Side-chain replacements in a minibinder against a DsrE family protein

The target is a DsrE family protein from Desulfonatronospira.

Target sequence: MKEVTVLIRDPEQQYEGLRTSLGLLLHATGVNMVMLDHEIAQLDEAFEDNMGFLDEMEGERYSNNQANVDKYEFKPIDKEGIYELVKKSDIVIPF

Starting binder sequence: QLKKISEEELKNLIGKLRDKDSDGAIYAIEQMVRVGYTKEAIEFFKNYKDEKVQKLVKILEDLLQ

Predicted structure:
Amino acid sequence: MKEVTVLIRDPEQQYEGLRTSLGLLLHATGVNMVMLDHEIAQLDEAFEDNMGFLDEMEGERYSNNQANVDKYEFKPIDKEGIYELVKKSDIVIPF
Amino acid sequence: QLKKISEEELKNLIGKLRDKDSDGAIYAIEQMVRVGYTKEAIEFFKNYKDEKVQKLVKILEDLLQ
């Protein structure tokens, strides 16, 4: 199975990045979603629901922003970890 | 994969992928990173005119700081 890393740094693209990550999981792809630098800008019901679906489908979600880790249960990740995800993934999709 | 290819052949392949479209450029950057040519990928694509490509290049630059 392919492994994909989705890198989301643009705050305006956070929801689209999440939707893309979820869509990839629906096609039996392993997904590491990495929320970079910025706290979730617009946490509404749709965003929360899609994060829940990502978790249910066993997608992995990481952030280097401590607020995302503390408030929304993202797994913490640092620069070395992000680099290793990029290196091991078959496909990288930036937002 | 790319590590089975001489440096000259890799440079030619990367050039062709870069010129094809933004998805090809992203793939080329990823392949360069996998074989340890991350700084080279950053330099080769830093002036590539595409929003998606520049997002990846900037993330890689920050990872190396």

Every structure and outcome here reflects a computed view of the interface, and none is a laboratory measurement.

1. Are the replacements K16E and L56F in the starting binder a gain, a loss or a wash? Result: a predicted gain. In binder helix 4, Leu56 meets only target Pro94, whereas Phe56 also reaches target Leu7, Val86 and Val92. The larger ring plausibly fills this hydrophobic patch better. Position 16, in helix 1, has no lasting target contact either way, though its contribution cannot be separated. This variant becomes the parent, the best design so far and the base for further replacements.

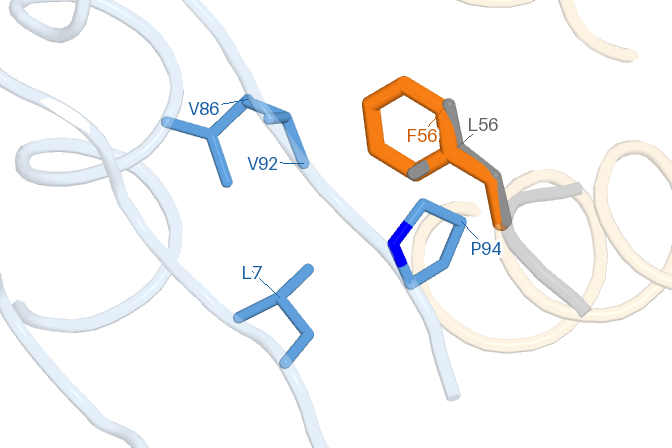
L56F beside target Leu7, Val86, Val92 and Pro94, with the old side chain gray, the new one orange and the target's residues blue. Here and below, any dashes link polar atoms that lie close in one sampled model; the description keeps to bonds found in a majority of the models.

2. What do R18V and E30V do to affinity for the target? Result: predicted affinity increases. Glu30 in binder helix 2 lies against target Ile91 and Val92, while Val30 keeps only the Val92 contact. A nonpolar side chain may suit those neighbours better than a carboxylate, which is costly to remove from water. Binder position 18 stays off the interface, but neither replacement is tested alone. Both carry forward.

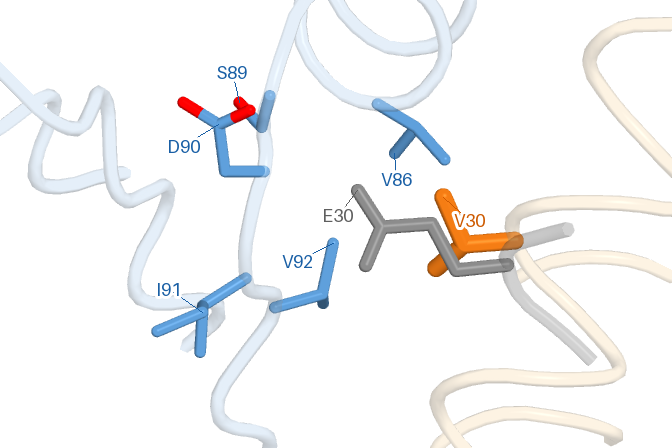
E30V with target Val86, Ile91 and Val92.

3. We need a binder at least as good as the parent. Does the variant with V33T and R34E clear that bar? Result: no, it is predicted to fall far short. In the parent's helix 2, Val33 rests against target Tyr83, and Arg34 hydrogen-bonds to the backbone of target Lys87 and Ser89. The variant cannot be placed reliably on the target. Glutamate cannot donate those hydrogen bonds, and threonine makes a nonpolar contact more polar, so either could be responsible. The parent stays.

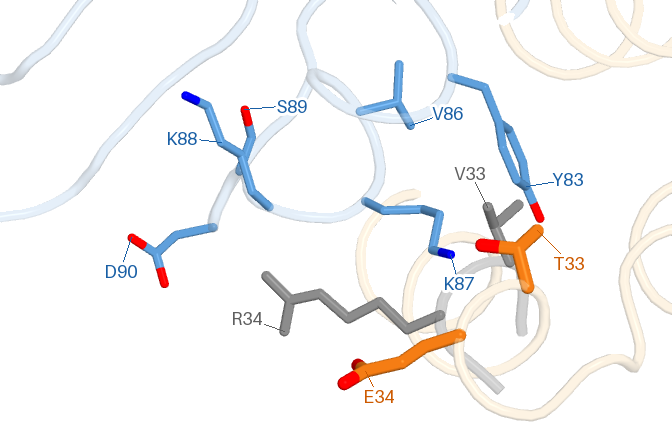
V33T and R34E with target Tyr83, Lys87 and Ser89.

4. Does a variant with V33I, K55Q, L63D and Q65A hold the target more tightly? Result: seemingly not; its predicted grip loosens greatly. In the parent, Val33 meets target Tyr83, Lys55 forms a salt bridge with target Asp10, Leu63 nestles among target Lys79, Ile82 and Tyr83, and Gln65 grazes target Lys79. No dependable bound arrangement emerges for the variant. A charge in Leu63's largely hydrophobic site is a reasonable suspect, but the four replacements come together, and all are dropped.

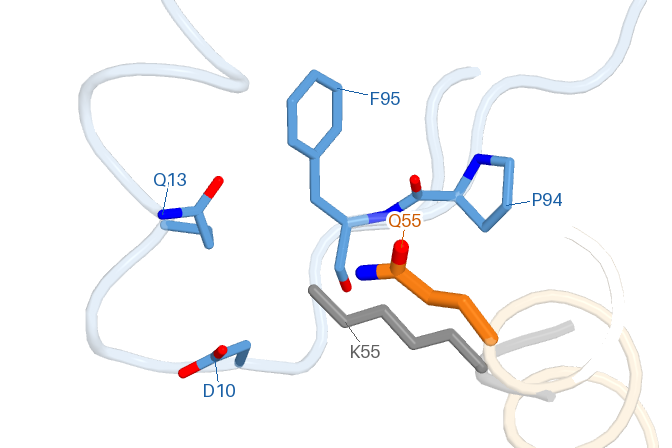
K55Q, laid onto the parent's pose, with target Asp10, Gln13, Pro94 and Phe95.

5. Do K55R and L63Y improve recognition of the target? Result: no, predicted recognition worsens sharply. Binder Arg55 keeps lysine's contacts with target Asp10 and Phe95. Tyr63 gives up leucine's contact with target Tyr83, reaches target Leu36 and hydrogen-bonds to target Asp37 and Asn64. Binder Asp62 and Leu64 gain contacts, but Thr38 loses target Tyr83 and Phe56 loses target Val86. The bulky tyrosine may shift the interface at a cost that its new bonds cannot repay. Neither replacement is kept.

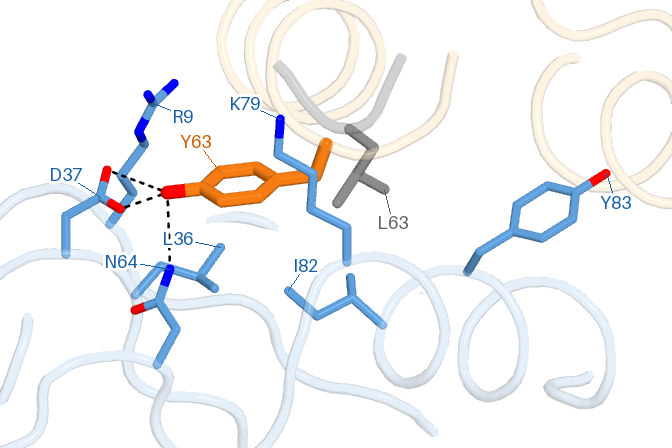
L63Y among target Leu36, Asp37, Asn64, Lys79, Ile82 and Tyr83.

6. How would you characterise binding after R34K? Result: improved binding is predicted. Like the arginine before it, binder Lys34 lies against target Lys87 and hydrogen-bonds to the backbone of target Lys87 and Ser89. The gain belongs to this single replacement, although the unchanged contacts do not explain it. Lys34 joins the parent.

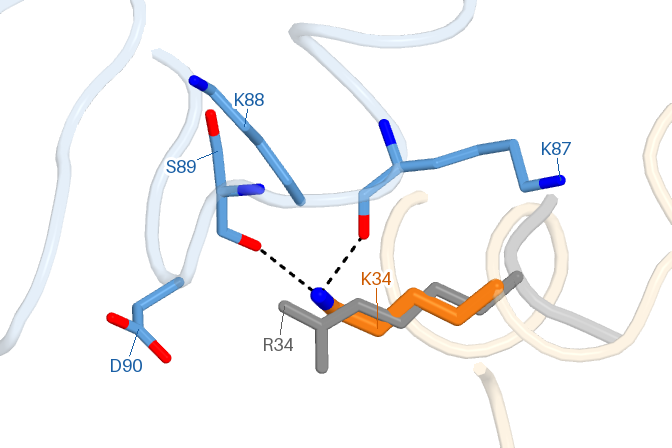
R34K with target Lys87, Lys88, Ser89 and Asp90.

7. A quick check on I59A: gain, loss or wash? Result: a large predicted loss. Ile59 in binder helix 4 fits against target Leu7, Arg9 and Leu36, and with alanine there the binder has no convincing position on the target. A lone methyl group probably leaves a gap where the branched side chain buries nonpolar surface. Ile59 stays.

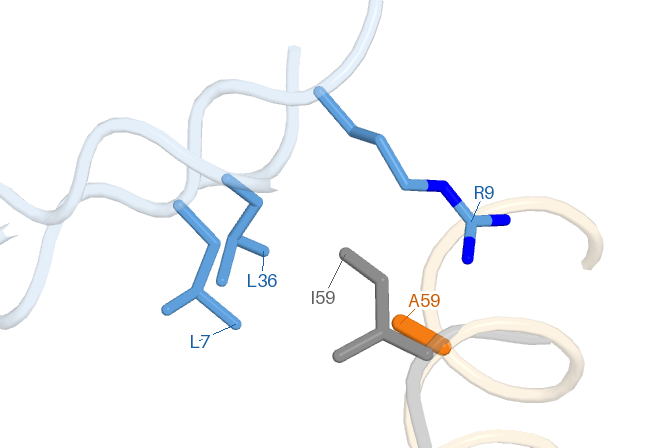
I59A, laid onto the parent's pose, with target Leu7, Arg9 and Leu36.

8. How does affinity respond to D21G, S22P, Y27L and K58E? Result: computed affinity increases. In binder helix 2, Tyr27 only brushes target Asp90, whereas Leu27 settles against target Ile91. Binder position 58 remains at the fringe of target Arg9, and positions 21 and 22 make no persistent target contact. The new hydrophobic contact may help, as may glycine and proline shaping the entry to helix 2, but none can be singled out. All four carry forward.

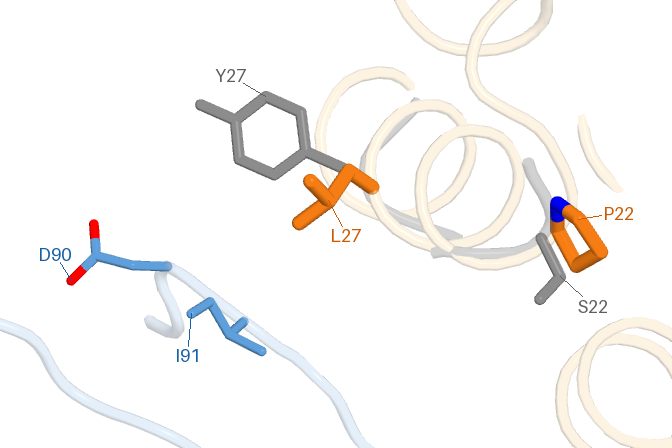
Y27L and S22P, shown with target Asp90 and Ile91.

9. Is the variant with L2Y and K55R at least as good as the parent? Result: yes, it roughly matches it in the prediction. Binder position 2, in a loop, stays clear of the interface. Arg55 loses lysine's salt bridge to target Asp10, keeps target Phe95 and adds contacts with target Arg9 and Pro94. That extra packing may offset the missing ion pair. This also points toward L63Y as the likelier problem in variant 5. With no gain, the parent stands.

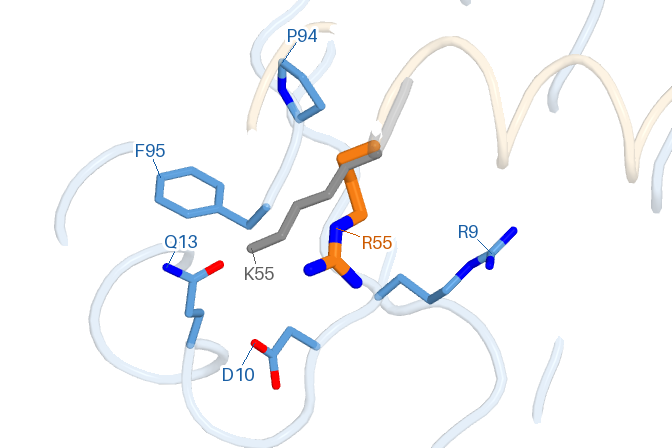
K55R with target Arg9, Asp10, Pro94 and Phe95.

10. Do I26F and D62P tighten the binder's hold? Result: apparently not; the modelled grip loosens. In binder helix 2, Phe26 adds target Val92 to isoleucine's contact with target Pro94. In helix 4, Pro62 loses aspartate's salt bridge to target Arg9 and its backbone hydrogen bond to target Lys79. Some packing appears elsewhere, but binder Lys34 and Thr38 lose hydrogen bonds to target Lys87 and Tyr83, respectively. Proline removes a charge and may distort the helix, though Phe26 could share the blame. Both are discarded.

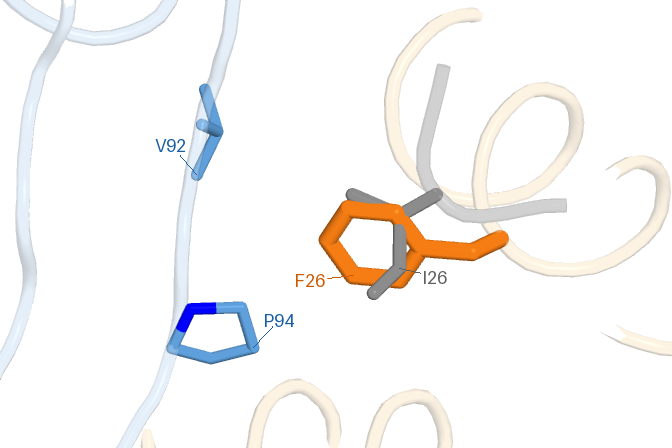
I26F beside target Val92 and Pro94.

11. Is the target better recognised with L2D and T38W? Result: no, recognition is predicted to be far worse. Thr38 in binder helix 3 both touches target Tyr83 and hydrogen-bonds to it; Trp38 keeps the contact without the bond. This site may prefer a small hydroxyl-bearing side chain to a large ring. Binder Asp2 has no regular target contact, although an indirect effect remains possible. The parent is unchanged.

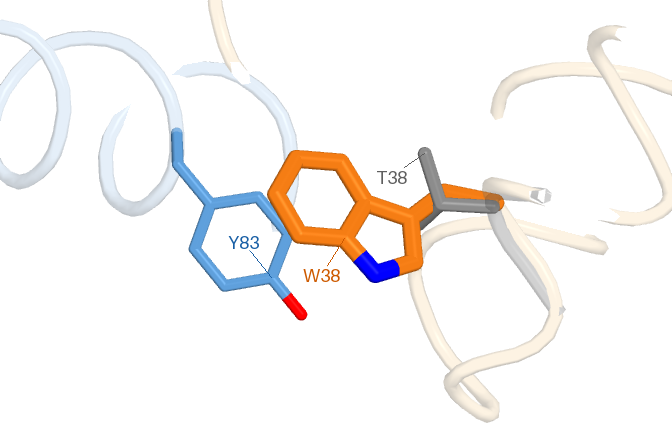
T38W beside target Tyr83.

12. What is the binding outcome of I26F with F56L? Result: severely impaired binding is predicted. Binder position 26 touches target Pro94 with either side chain. Returning position 56 to leucine keeps target Pro94 but gives up target Leu7, Val86 and Val92. This mirrors variant 1 and suggests that the ring at 56 matters, although I26F is never tested alone. Neither is kept.

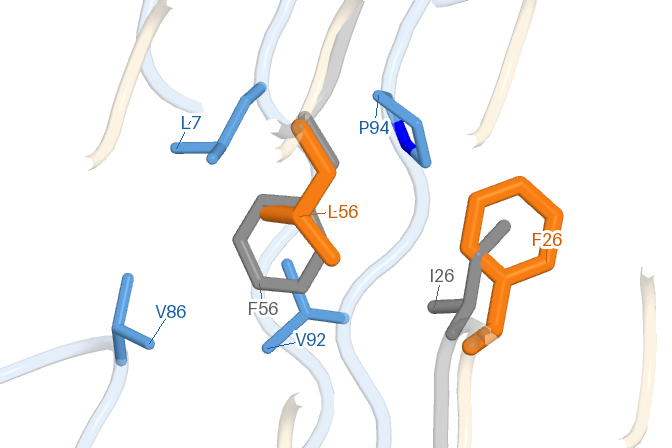
F56L and I26F with target Leu7, Val86, Val92 and Pro94.

13. Do L2I, V33I, F56M and D62E add up to a gain, a loss or a wash? Result: a predicted loss. Binder Met56 retains target Val92 and Pro94 but misses Leu7 and Val86. Ile33 trades valine's contacts with target Tyr83 and Lys87 for target Val86. Binder Glu62 preserves aspartate's polar interactions, and position 2 remains uninvolved. Altered packing at 56 or 33 is therefore the likelier cause. The parent stays.

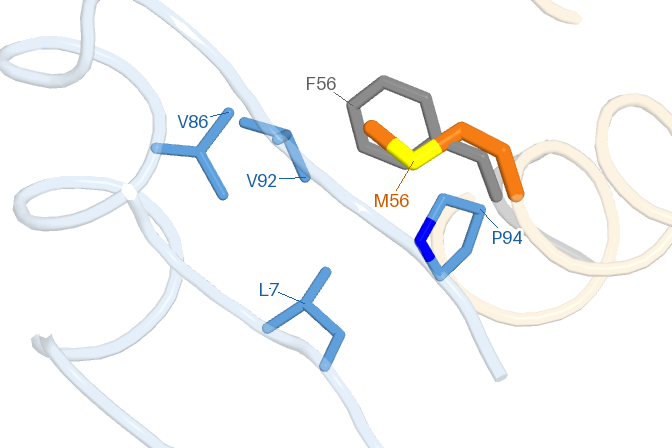
F56M with target Leu7, Val86, Val92 and Pro94.

14. What effect do L27S and D62E have on affinity? Result: no discernible effect is predicted. Binder Ser27 lets go of target Ile91. Glu62, like aspartate, forms a salt bridge with target Arg9 and a backbone hydrogen bond to target Lys79, while sitting near the like-charged target Asp37. Unless the two effects cancel, either acid serves at 62 and the Leu27 contact is dispensable. The parent is retained.

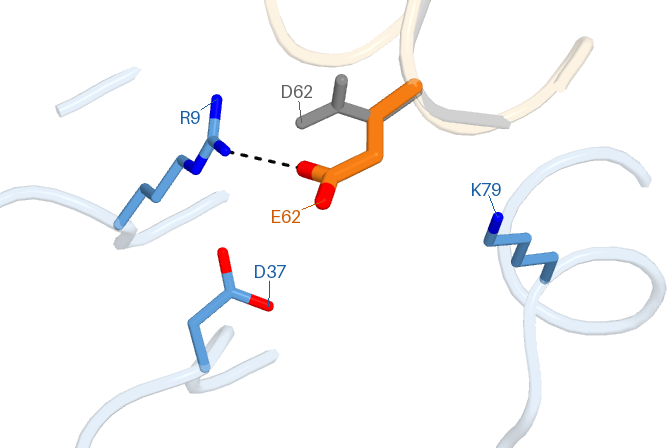
D62E with target Arg9, Asp37 and Lys79.

15. Does V30A meet the standard set by the parent? Result: no, it is predicted to fall short. Binder Val30 sits against target Val92, which alanine scarcely reaches, and binder Lys34 also loses its packing against target Lys87. Taken with variant 2, this suggests that position 30 wants a nonpolar side chain large enough to span the gap. Val30 stays.

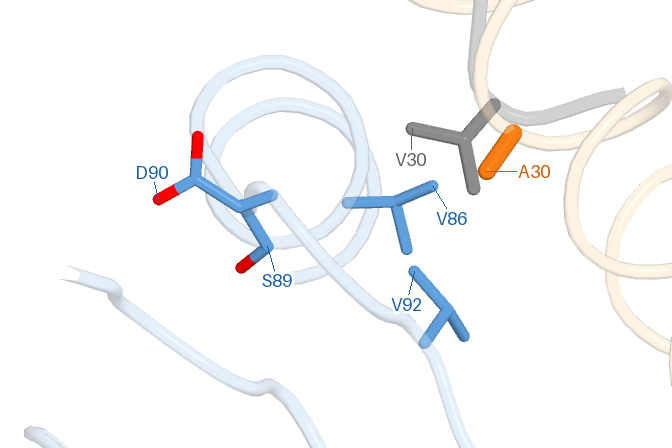
V30A with target Val86, Ser89, Asp90 and Val92.

16. Does the F56S variant cling to the target more tightly? Result: seemingly not; its computed grip is much weaker. The parent's Phe56 covers target Leu7, Val86, Val92 and Pro94, while the serine variant yields no trustworthy bound structure. A small polar side chain presumably cannot fill this patch, in keeping with the reduced coverage by leucine and methionine. Phe56 stays.

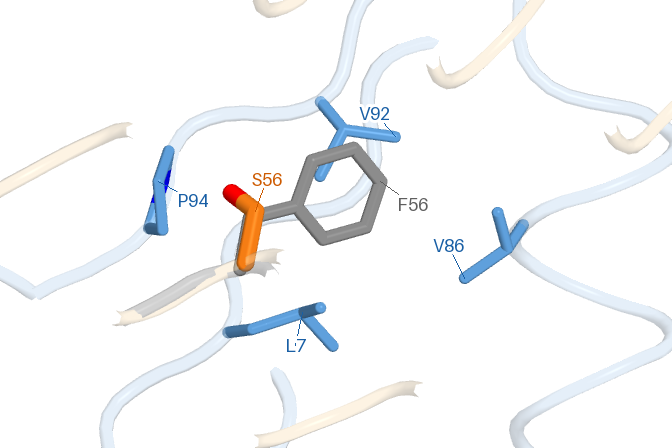
F56S, laid onto the parent's pose, with target Leu7, Val86, Val92 and Pro94.

17. Do K52G and K55A confer better recognition? Result: no, modelled recognition worsens. Binder position 52 only skims target Pro94 before and after. Ala55 loses the salt bridge to target Asp10 and most of the contact with target Phe95. Since variant 9 manages without that bridge, the trouble may be losing bridge and packing together. Glycine could also destabilise helix 4. Both lysines are retained.

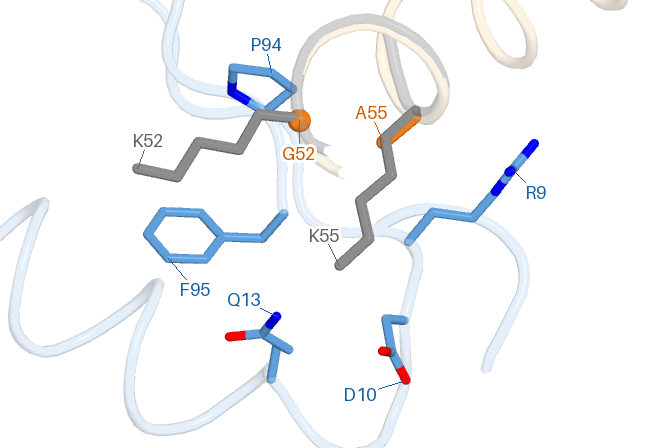
K55A and K52G with target Asp10, Pro94 and Phe95.

18. How does binding fare with L2H and D62N? Result: impaired binding is expected. Binder position 2 again makes no lasting contact. Asn62 hardly reaches target Arg9, losing the salt bridge along with the backbone hydrogen bond to target Lys79. Binder Lys34, Thr38 and Phe56 also lose interactions. Because asparagine is close to aspartate in size, the missing charge is the likely cause, consistent with the glutamate and proline variants. The parent stands.

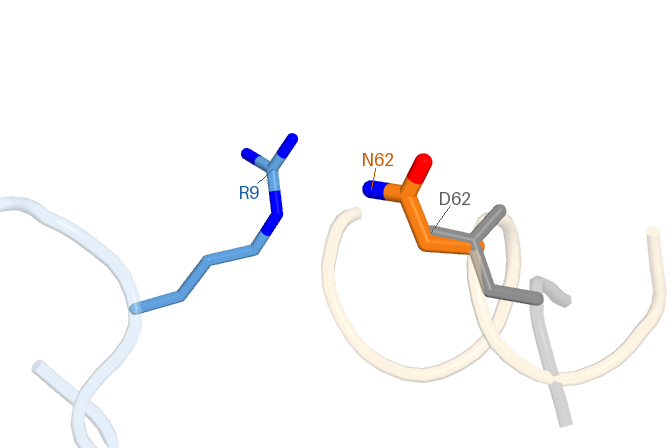
D62N beside target Arg9.

19. Is K34N a gain, a loss or a wash? Result: a predicted loss. Binder Lys34 hydrogen-bonds to the backbone of target Lys87 and Ser89, whereas Asn34 makes only glancing contact with target Val86 through Ser89. Asparagine can donate hydrogen bonds, but it is uncharged and probably too short to make these. Lys34 stays.

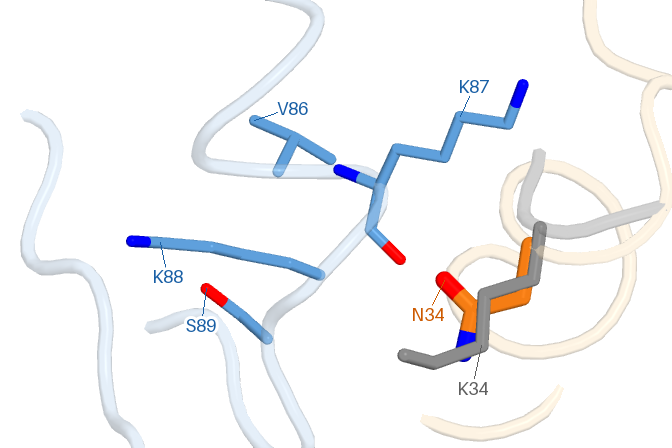
K34N with target Val86, Lys87, Lys88 and Ser89.

The best design overall is variant 8, which carries K16E, R18V, D21G, S22P, Y27L, E30V, R34K, L56F and K58E. It is predicted to bind far better than the starting design, and its interface is modelled with confidence.

Final binder sequence: QLKKISEEELKNLIGELVDKGPDGAILAIVQMVKVGYTKEAIEFFKNYKDEKVQKFVEILEDLLQ

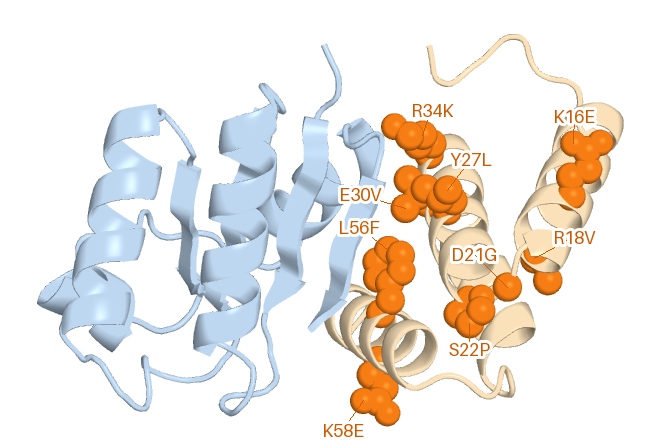
The whole final complex, with the target pale blue, the binder pale orange and the side chains that differ from the start as orange spheres.

So what does this target want from a binder? The predictions favor a hydrophobic face on helix 4: phenylalanine at 56 over target Leu7, Val86, Val92 and Pro94, isoleucine at 59 against target Leu7, Arg9 and Leu36, and leucine at 63 beside target Lys79, Ile82 and Tyr83. Helix 2 extends that face with aliphatic side chains at 26, 30 and 33. Single replacements support positions 30, 56 and 59, while the others are inferred from combined changes.

Around this core, the predictions favor lysine at 34 to reach the backbone of target Lys87 and Ser89. Less directly, they support threonine at 38 for target Tyr83, a long basic side chain at 55 near target Asp10 and Phe95, and an acid at 62 for target Arg9. They argue against shrinking 30, 56 or 59, putting a short or acidic residue at 34, and removing the charge at 62. Tryptophan at 38, alanine at 55, and aspartate or tyrosine at 63 are probably also best avoided.